A histidine on a loop of ornithine aminotransferase is the landmark of our site, offering a ring that can both pack against a neighbour and hydrogen bond. Beside it run strands that mix greasy side chains with lysines and arginines. Our binder is a nanobody, numbered sequentially along its chain. Every structure and binding effect I describe is a computed prediction, with no measurement behind it.

Here is the target: MLVIKPGQHGSTFGGYPLACAVSKASLEVIQEENLAQRSFVLGEKFRTALRNIQHPMLKLVRGKGLLNAIVVEPKNGYEAWDICLKLKDKGVLCKPTHRHIIRLAPPLVITEDQLMEVTDIINSVFNEI

And here is the starting nanobody: DVQLQESGGGSVQAGGSLTLSCTASGLVSDLDYFGWYRQAPGKERELIATIIFGGIKFYKDSVQGRFIITRDNTGDNTKSTVTLQMNRLKPEDTAVYYCNTYSLVTDEDTWGQGTRVTVSS

Predicted structure:
Amino acid sequence: MLVIKPGQHGSTFGGYPLACAVSKASLEVIQEENLAQRSFVLGEKFRTALRNIQHPMLKLVRGKGLLNAIVVEPKNGYEAWDICLKLKDKGVLCKPTHRHIIRLAPPLVITEDQLMEVTDIINSVFNEI
Amino acid sequence: DVQLQESGGGSVQAGGSLTLSCTASGLVSDLDYFGWYRQAPGKERELIATIIFGGIKFYKDSVQGRFIITRDNTGDNTKSTVTLQMNRLKPEDTAVYYCNTYSLVTDEDTWGQGTRVTVSS
């Protein structure tokens, strides 16, 4: 077993692997910052759209980045579970929890257009009830 | 990072009242959801009362009208106190009562260790 590791020495020659390693680490940091910024921007747009839904059952919108939840007060025979069933019928999967909370956590790869489509579907479900 | 301390349990005769208290400490500013659960011997834990930021309250039918949940958020962002006023207690209310808080932001639950309530006839 070879234990050495040097880093991989295949790079002594002008510093190619060292220069590559520094460049790779810099790119990884930039990618992580870009994903965090993207998540923040999309999350703010998502929550803004949700807060514009004018419905008495929708009481609170909370979240950070793409981890979001809404709180609903049961009315007219509908609870969080029932709203989630209607969303599922329209292709939006969500998680009801603690009877009054609906978790909405879009994946990191969601596009802005897809995210806005989700908000339109949520709005349409509330307009039906 | 959030800790819950329940208090107020004990023994009471049927028809009596008790007030349970749950104090959350730590980073409580993001805690929008508190619930009281109970577990009687040999039974599953059940949610009996909920209070959510903005004043939403829910009660299980068996305690509706007898139990009142309230939350005091005044003062420091490092503590929040939720109470459960239990009136007209019945022997069927005998259980260990648990406070729960839940973060809408992080999807995390925190549970207290429980406080025992015994209602004798």

That histidine is the target's H98. Each design makes swaps in the nanobody and is compared with the best so far, the parent sequence.

We begin with F58S in CDR2, where the phenylalanine rests against the target's H100. This design ranks worse. It yields no reliable pose, so I can only suggest that serine is too small to replace the ring.

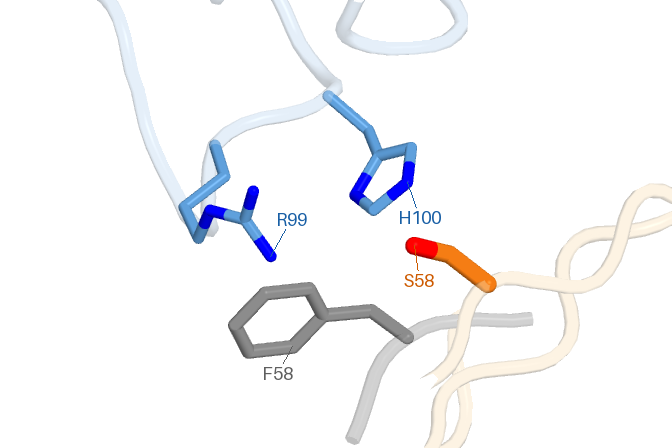
F58S near target R99 and H100, with the old side chain gray, the new one orange and target residues blue. The close-ups each come from a single predicted structure, whose polar contacts are dashed; the description keeps to bonds found in a majority of the models.

Next comes F53Y, also in CDR2, where the ring lies on the target's L60. The modelled interaction gets stronger, and this becomes the parent sequence. Tyrosine lies on L60 too, so the contacts leave the gain unexplained.

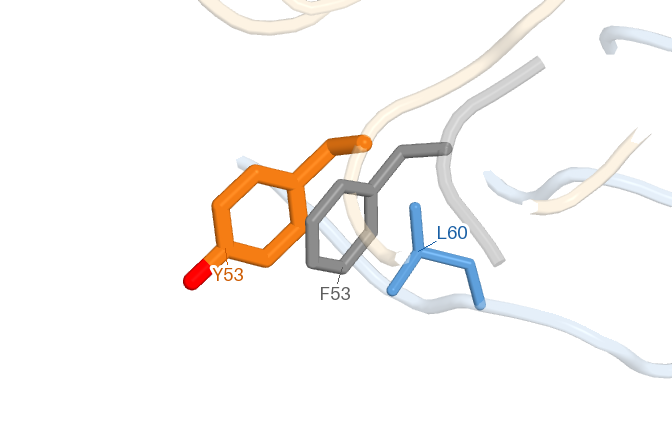
F53Y beside target L60.

Now a pair, Y33F/G55E. The CDR1 tyrosine packs against target H98 and I101, while the CDR2 glycine has no lasting contact. The result is expected to be a stronger binder, and we carry both swaps forward. F33 keeps the tyrosine's partners, and E55 forms a salt bridge with target R62 as the nanobody's D32 gives up its own. Neighbouring contacts rearrange too, with binder Y53 reaching R62. An acid suits that arginine, but we cannot credit either swap alone.

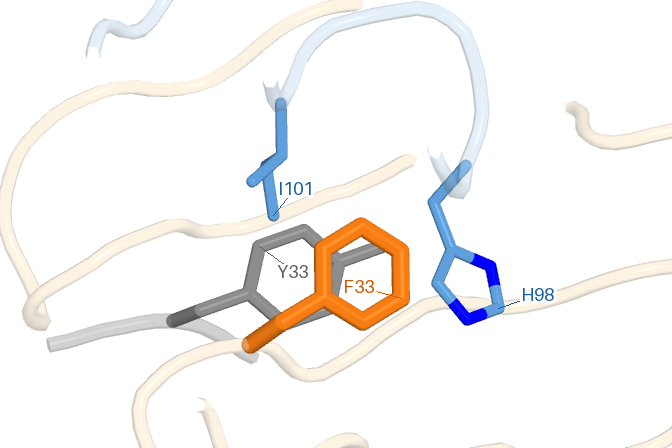
Y33F with target H98 and I101.

Take T50D/D107Q. T50, in CDR2, only grazes target H100; D107, in CDR3, lies against target K95 and R103 and pairs its charge with K95. This design ranks far worse. D50 hydrogen bonds to H100 and Q107 to R103, but the salt bridge is gone, and the nanobody's L104 loses packing on target L67, N68 and R103. Neutralizing an acid beside basic residues is a plausible cause, though D50 may share the blame.

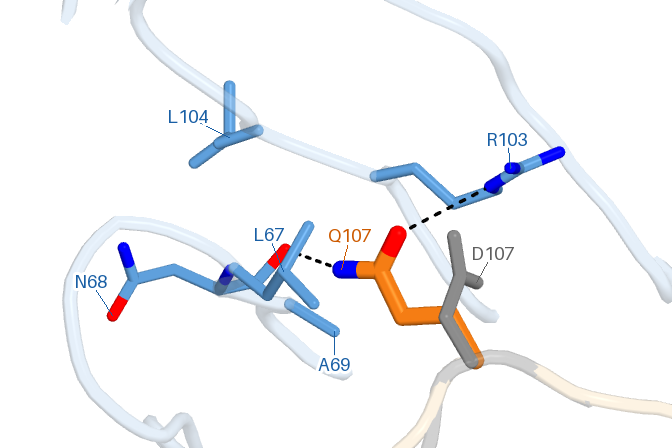
D107Q, with the old binder laid onto the new pose, among the target's L67, N68, A69, R103 and L104.

We return to F58S in the current parent sequence, where the ring covers target V71, E73 and H100. The modelled interaction gets much weaker. Serine finds a hydrogen bond to target R99, but the pose shifts, and R62 trades binder E55 for D32 again. The broad ring probably helps seat CDR2.

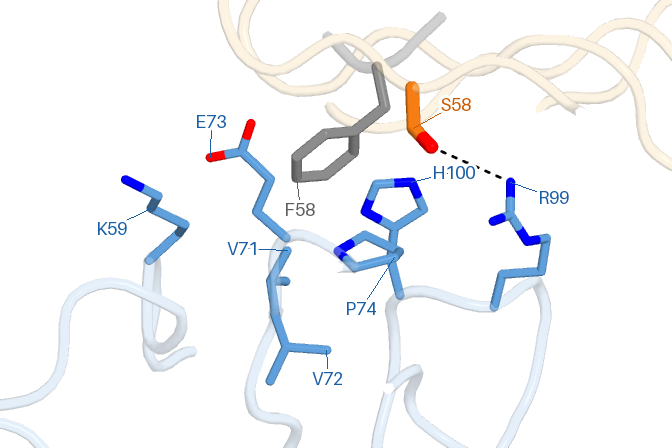
F58S with target K59, V71, V72, E73, P74, R99 and H100.

What about F33I, replacing the ring that meets target H98 and I101? The swap is predicted to be very harmful. Isoleucine keeps I101 but loses H98, even as the nanobody's L47 picks up that histidine. I infer that being hydrophobic is not enough here, and that a flat ring fits H98 better.

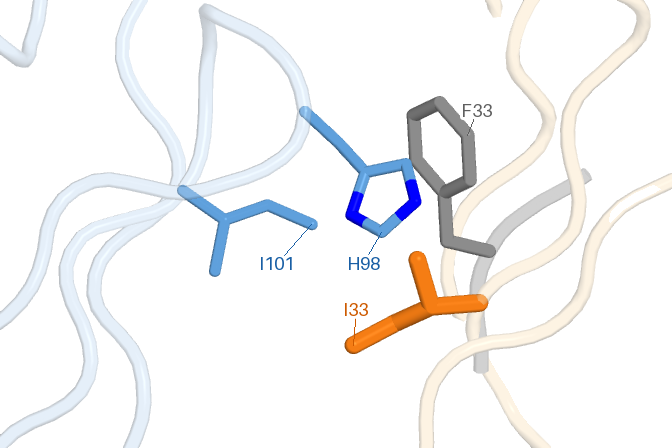
F33I with target H98 and I101.

In CDR3, D109E lengthens an acid that hydrogen bonds to target H98. This is expected to hurt a great deal. Glutamate still makes the bond, but the nanobody's framework Y37 loses its own to H98, and D107 loses packing on target K95. The extra carbon seems to upset a closely fitted network.

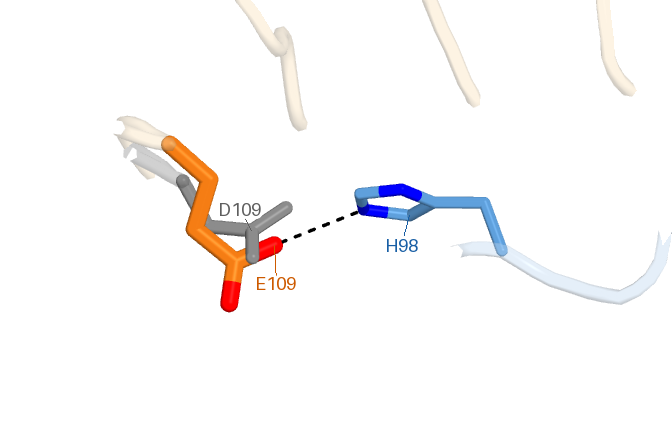
D109E beside target H98.

Y53P replaces a ring that by now spans target L60, R62 and V71. It ranks worse. Proline touches only R62, and the E55 salt bridge disappears, although the backbone of binder D30 gains a bond to that arginine. Proline probably covers too little of the patch, and may also reshape the loop.

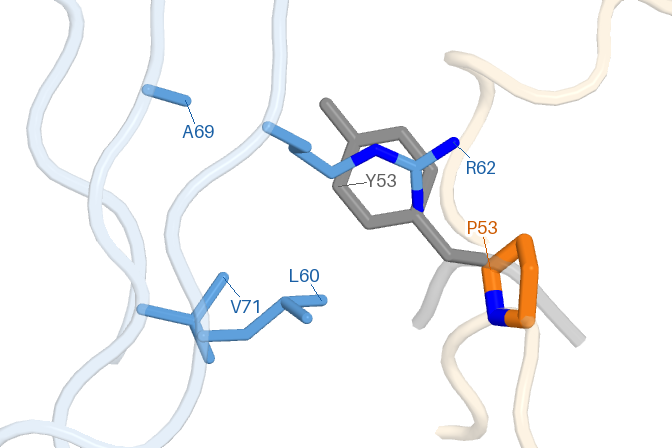
Y53P with target L60, R62, A69 and V71.

Consider L104A in CDR3. This leucine nestles against target L67, N68, A69 and R103, and its backbone hydrogen bonds to R103. We get what is expected to be a far weaker binder. No dependable pose emerges, but the leucine's greasy bulk may well be what anchors this loop.

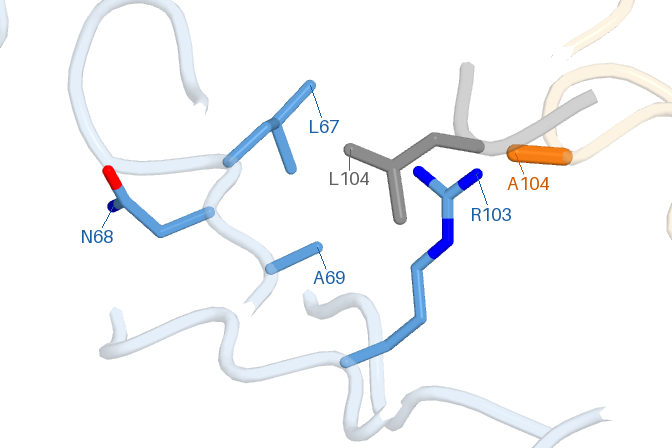
L104A with target L67, N68, A69 and R103.

D109G removes the side chain that bonds to target H98. The design ranks far worse, and the model cannot place it with confidence. With glutamate also faring poorly, the position appears to need both the acid and its short reach.

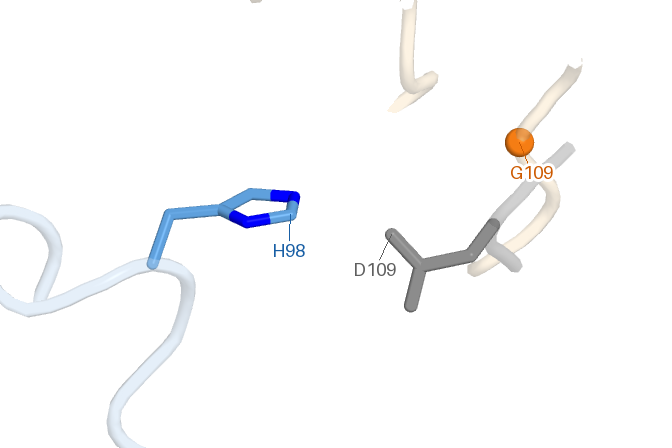
D109G beside target H98.

Now Y53F takes the hydroxyl off the ring lying on target L60, R62 and V71. The swap is predicted to be helpful, giving us a new parent sequence. Phenylalanine keeps those partners and adds A69, while binder V105 gains target L67 and binder I56 leaves L60. Notice that this reverses our earlier swap. F33 and E55 have arrived in between, so the preferred ring probably depends on its surroundings.

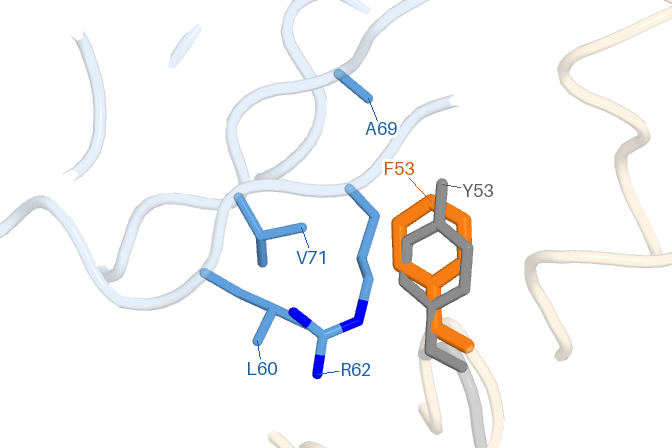
Y53F with target L60, R62, A69 and V71.

In F33K/I56M, we change the ring on target H98 and I101 along with a CDR2 isoleucine that leans on target K59. The modelled interaction becomes far weaker. Lysine keeps both partners and hydrogen bonds to H98, while the nanobody's N100 loses its bond there; methionine adds target L60. Losing the ring would fit what F33I shows, but the two swaps cannot be separated.

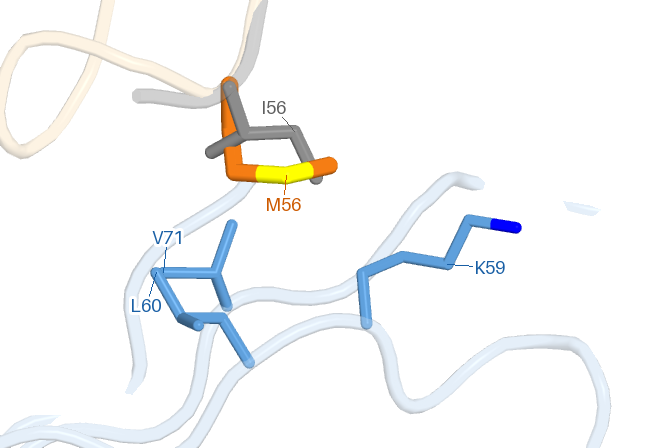
I56M with target K59, L60 and V71.

Another pair is I56V/F58S. Both original residues touch target K59, and F58 also covers V71, E73 and H100. Together the swaps are expected to hurt. Valine extends its contacts to L60 and V71, whereas serine offers just a hydrogen bond to E73. Given F58S on its own, the missing ring is the likely cost, and valine's effect remains unknown.

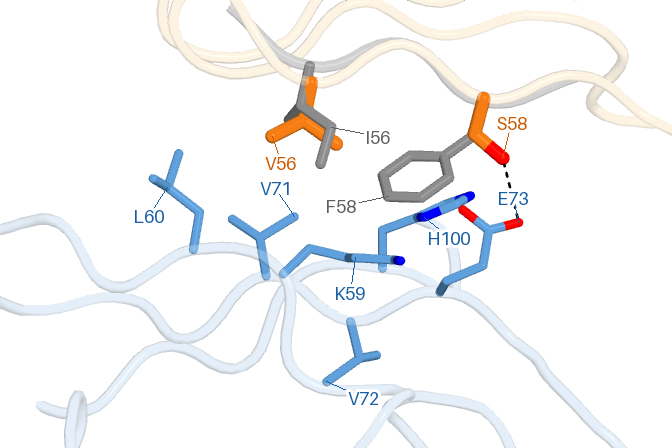
I56V/F58S with target K59, L60, V71, V72, E73 and H100.

L104E puts an acid in place of the leucine on target L67, A69 and R103. It ranks far worse. There is no trustworthy pose to inspect. An arginine nearby might seem to invite a charge, but this result and alanine's both suggest a need for hydrophobic bulk.

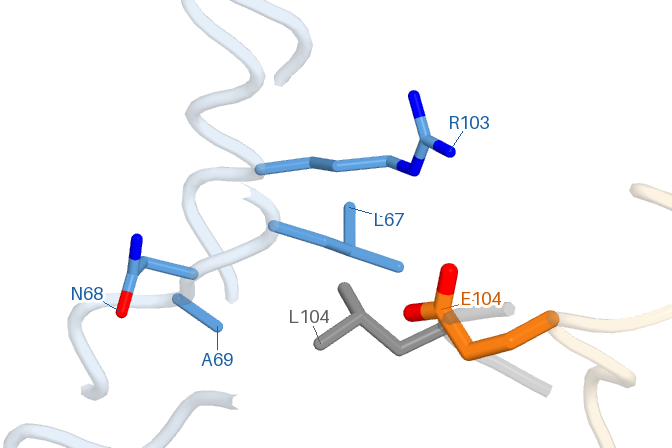
L104E, laid onto the earlier design's pose, with target L67, N68, A69 and R103.

F53W enlarges the ring on target L60, R62, A69 and V71. This one is expected to be a weaker binder. Tryptophan has the same partners, while binder I56 regains L60 and binder I52 loses target H100. Perhaps the larger ring nudges CDR2, though the contacts give no clear answer.

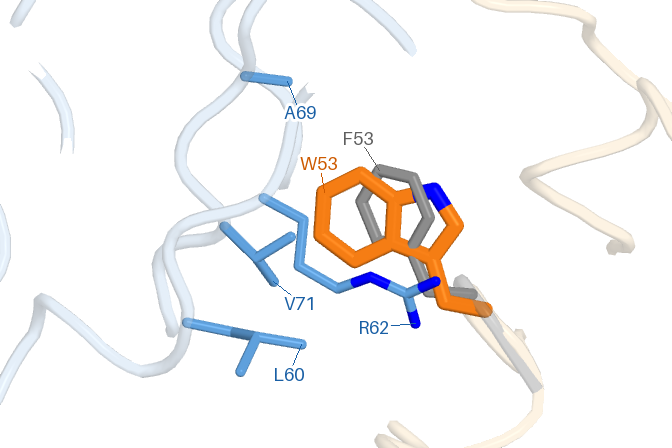
F53W with target L60, R62, A69 and V71.

Our best design, then, is the starting nanobody with Y33F/G55E, position 53 having returned to phenylalanine. It ranks far better than the start, and its interface is predicted with confidence.

Its sequence is: DVQLQESGGGSVQAGGSLTLSCTASGLVSDLDFFGWYRQAPGKERELIATIIFGEIKFYKDSVQGRFIITRDNTGDNTKSTVTLQMNRLKPEDTAVYYCNTYSLVTDEDTWGQGTRVTVSS

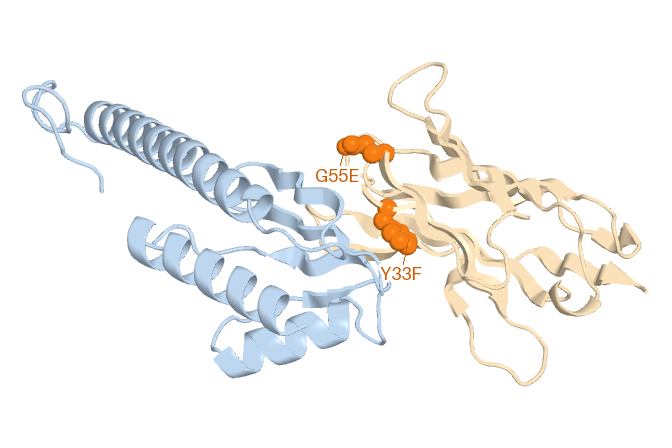
The whole final complex, with the target pale blue, the binder pale orange and side chains that differ from the start as orange spheres.

So what does this target want? Around its H98, the predictions favor an aromatic ring at binder position 33 and a short acid, aspartate, at 109. The nanobody's Y37, N100 and Y102 complete that cradle, though none is tested here.

Along the strands, the predictions favor phenylalanine at binder position 58, over target V71 and H100, and a single aromatic ring at 53, over L60, with phenylalanine ahead once F33 and E55 are present. Binder position 104 calls for leucine against target L67, A69 and R103. Acids at binder 55 and 107 complement target R62 and K95, although the evidence for each comes from paired swaps.

The predictions argue against shrinking or charging that leucine, lengthening or removing the side chain at 109, and putting proline or tryptophan at 53. Above all, avoid giving up a well-seated ring for a hydrogen bond, because every design that makes that trade ranks worse.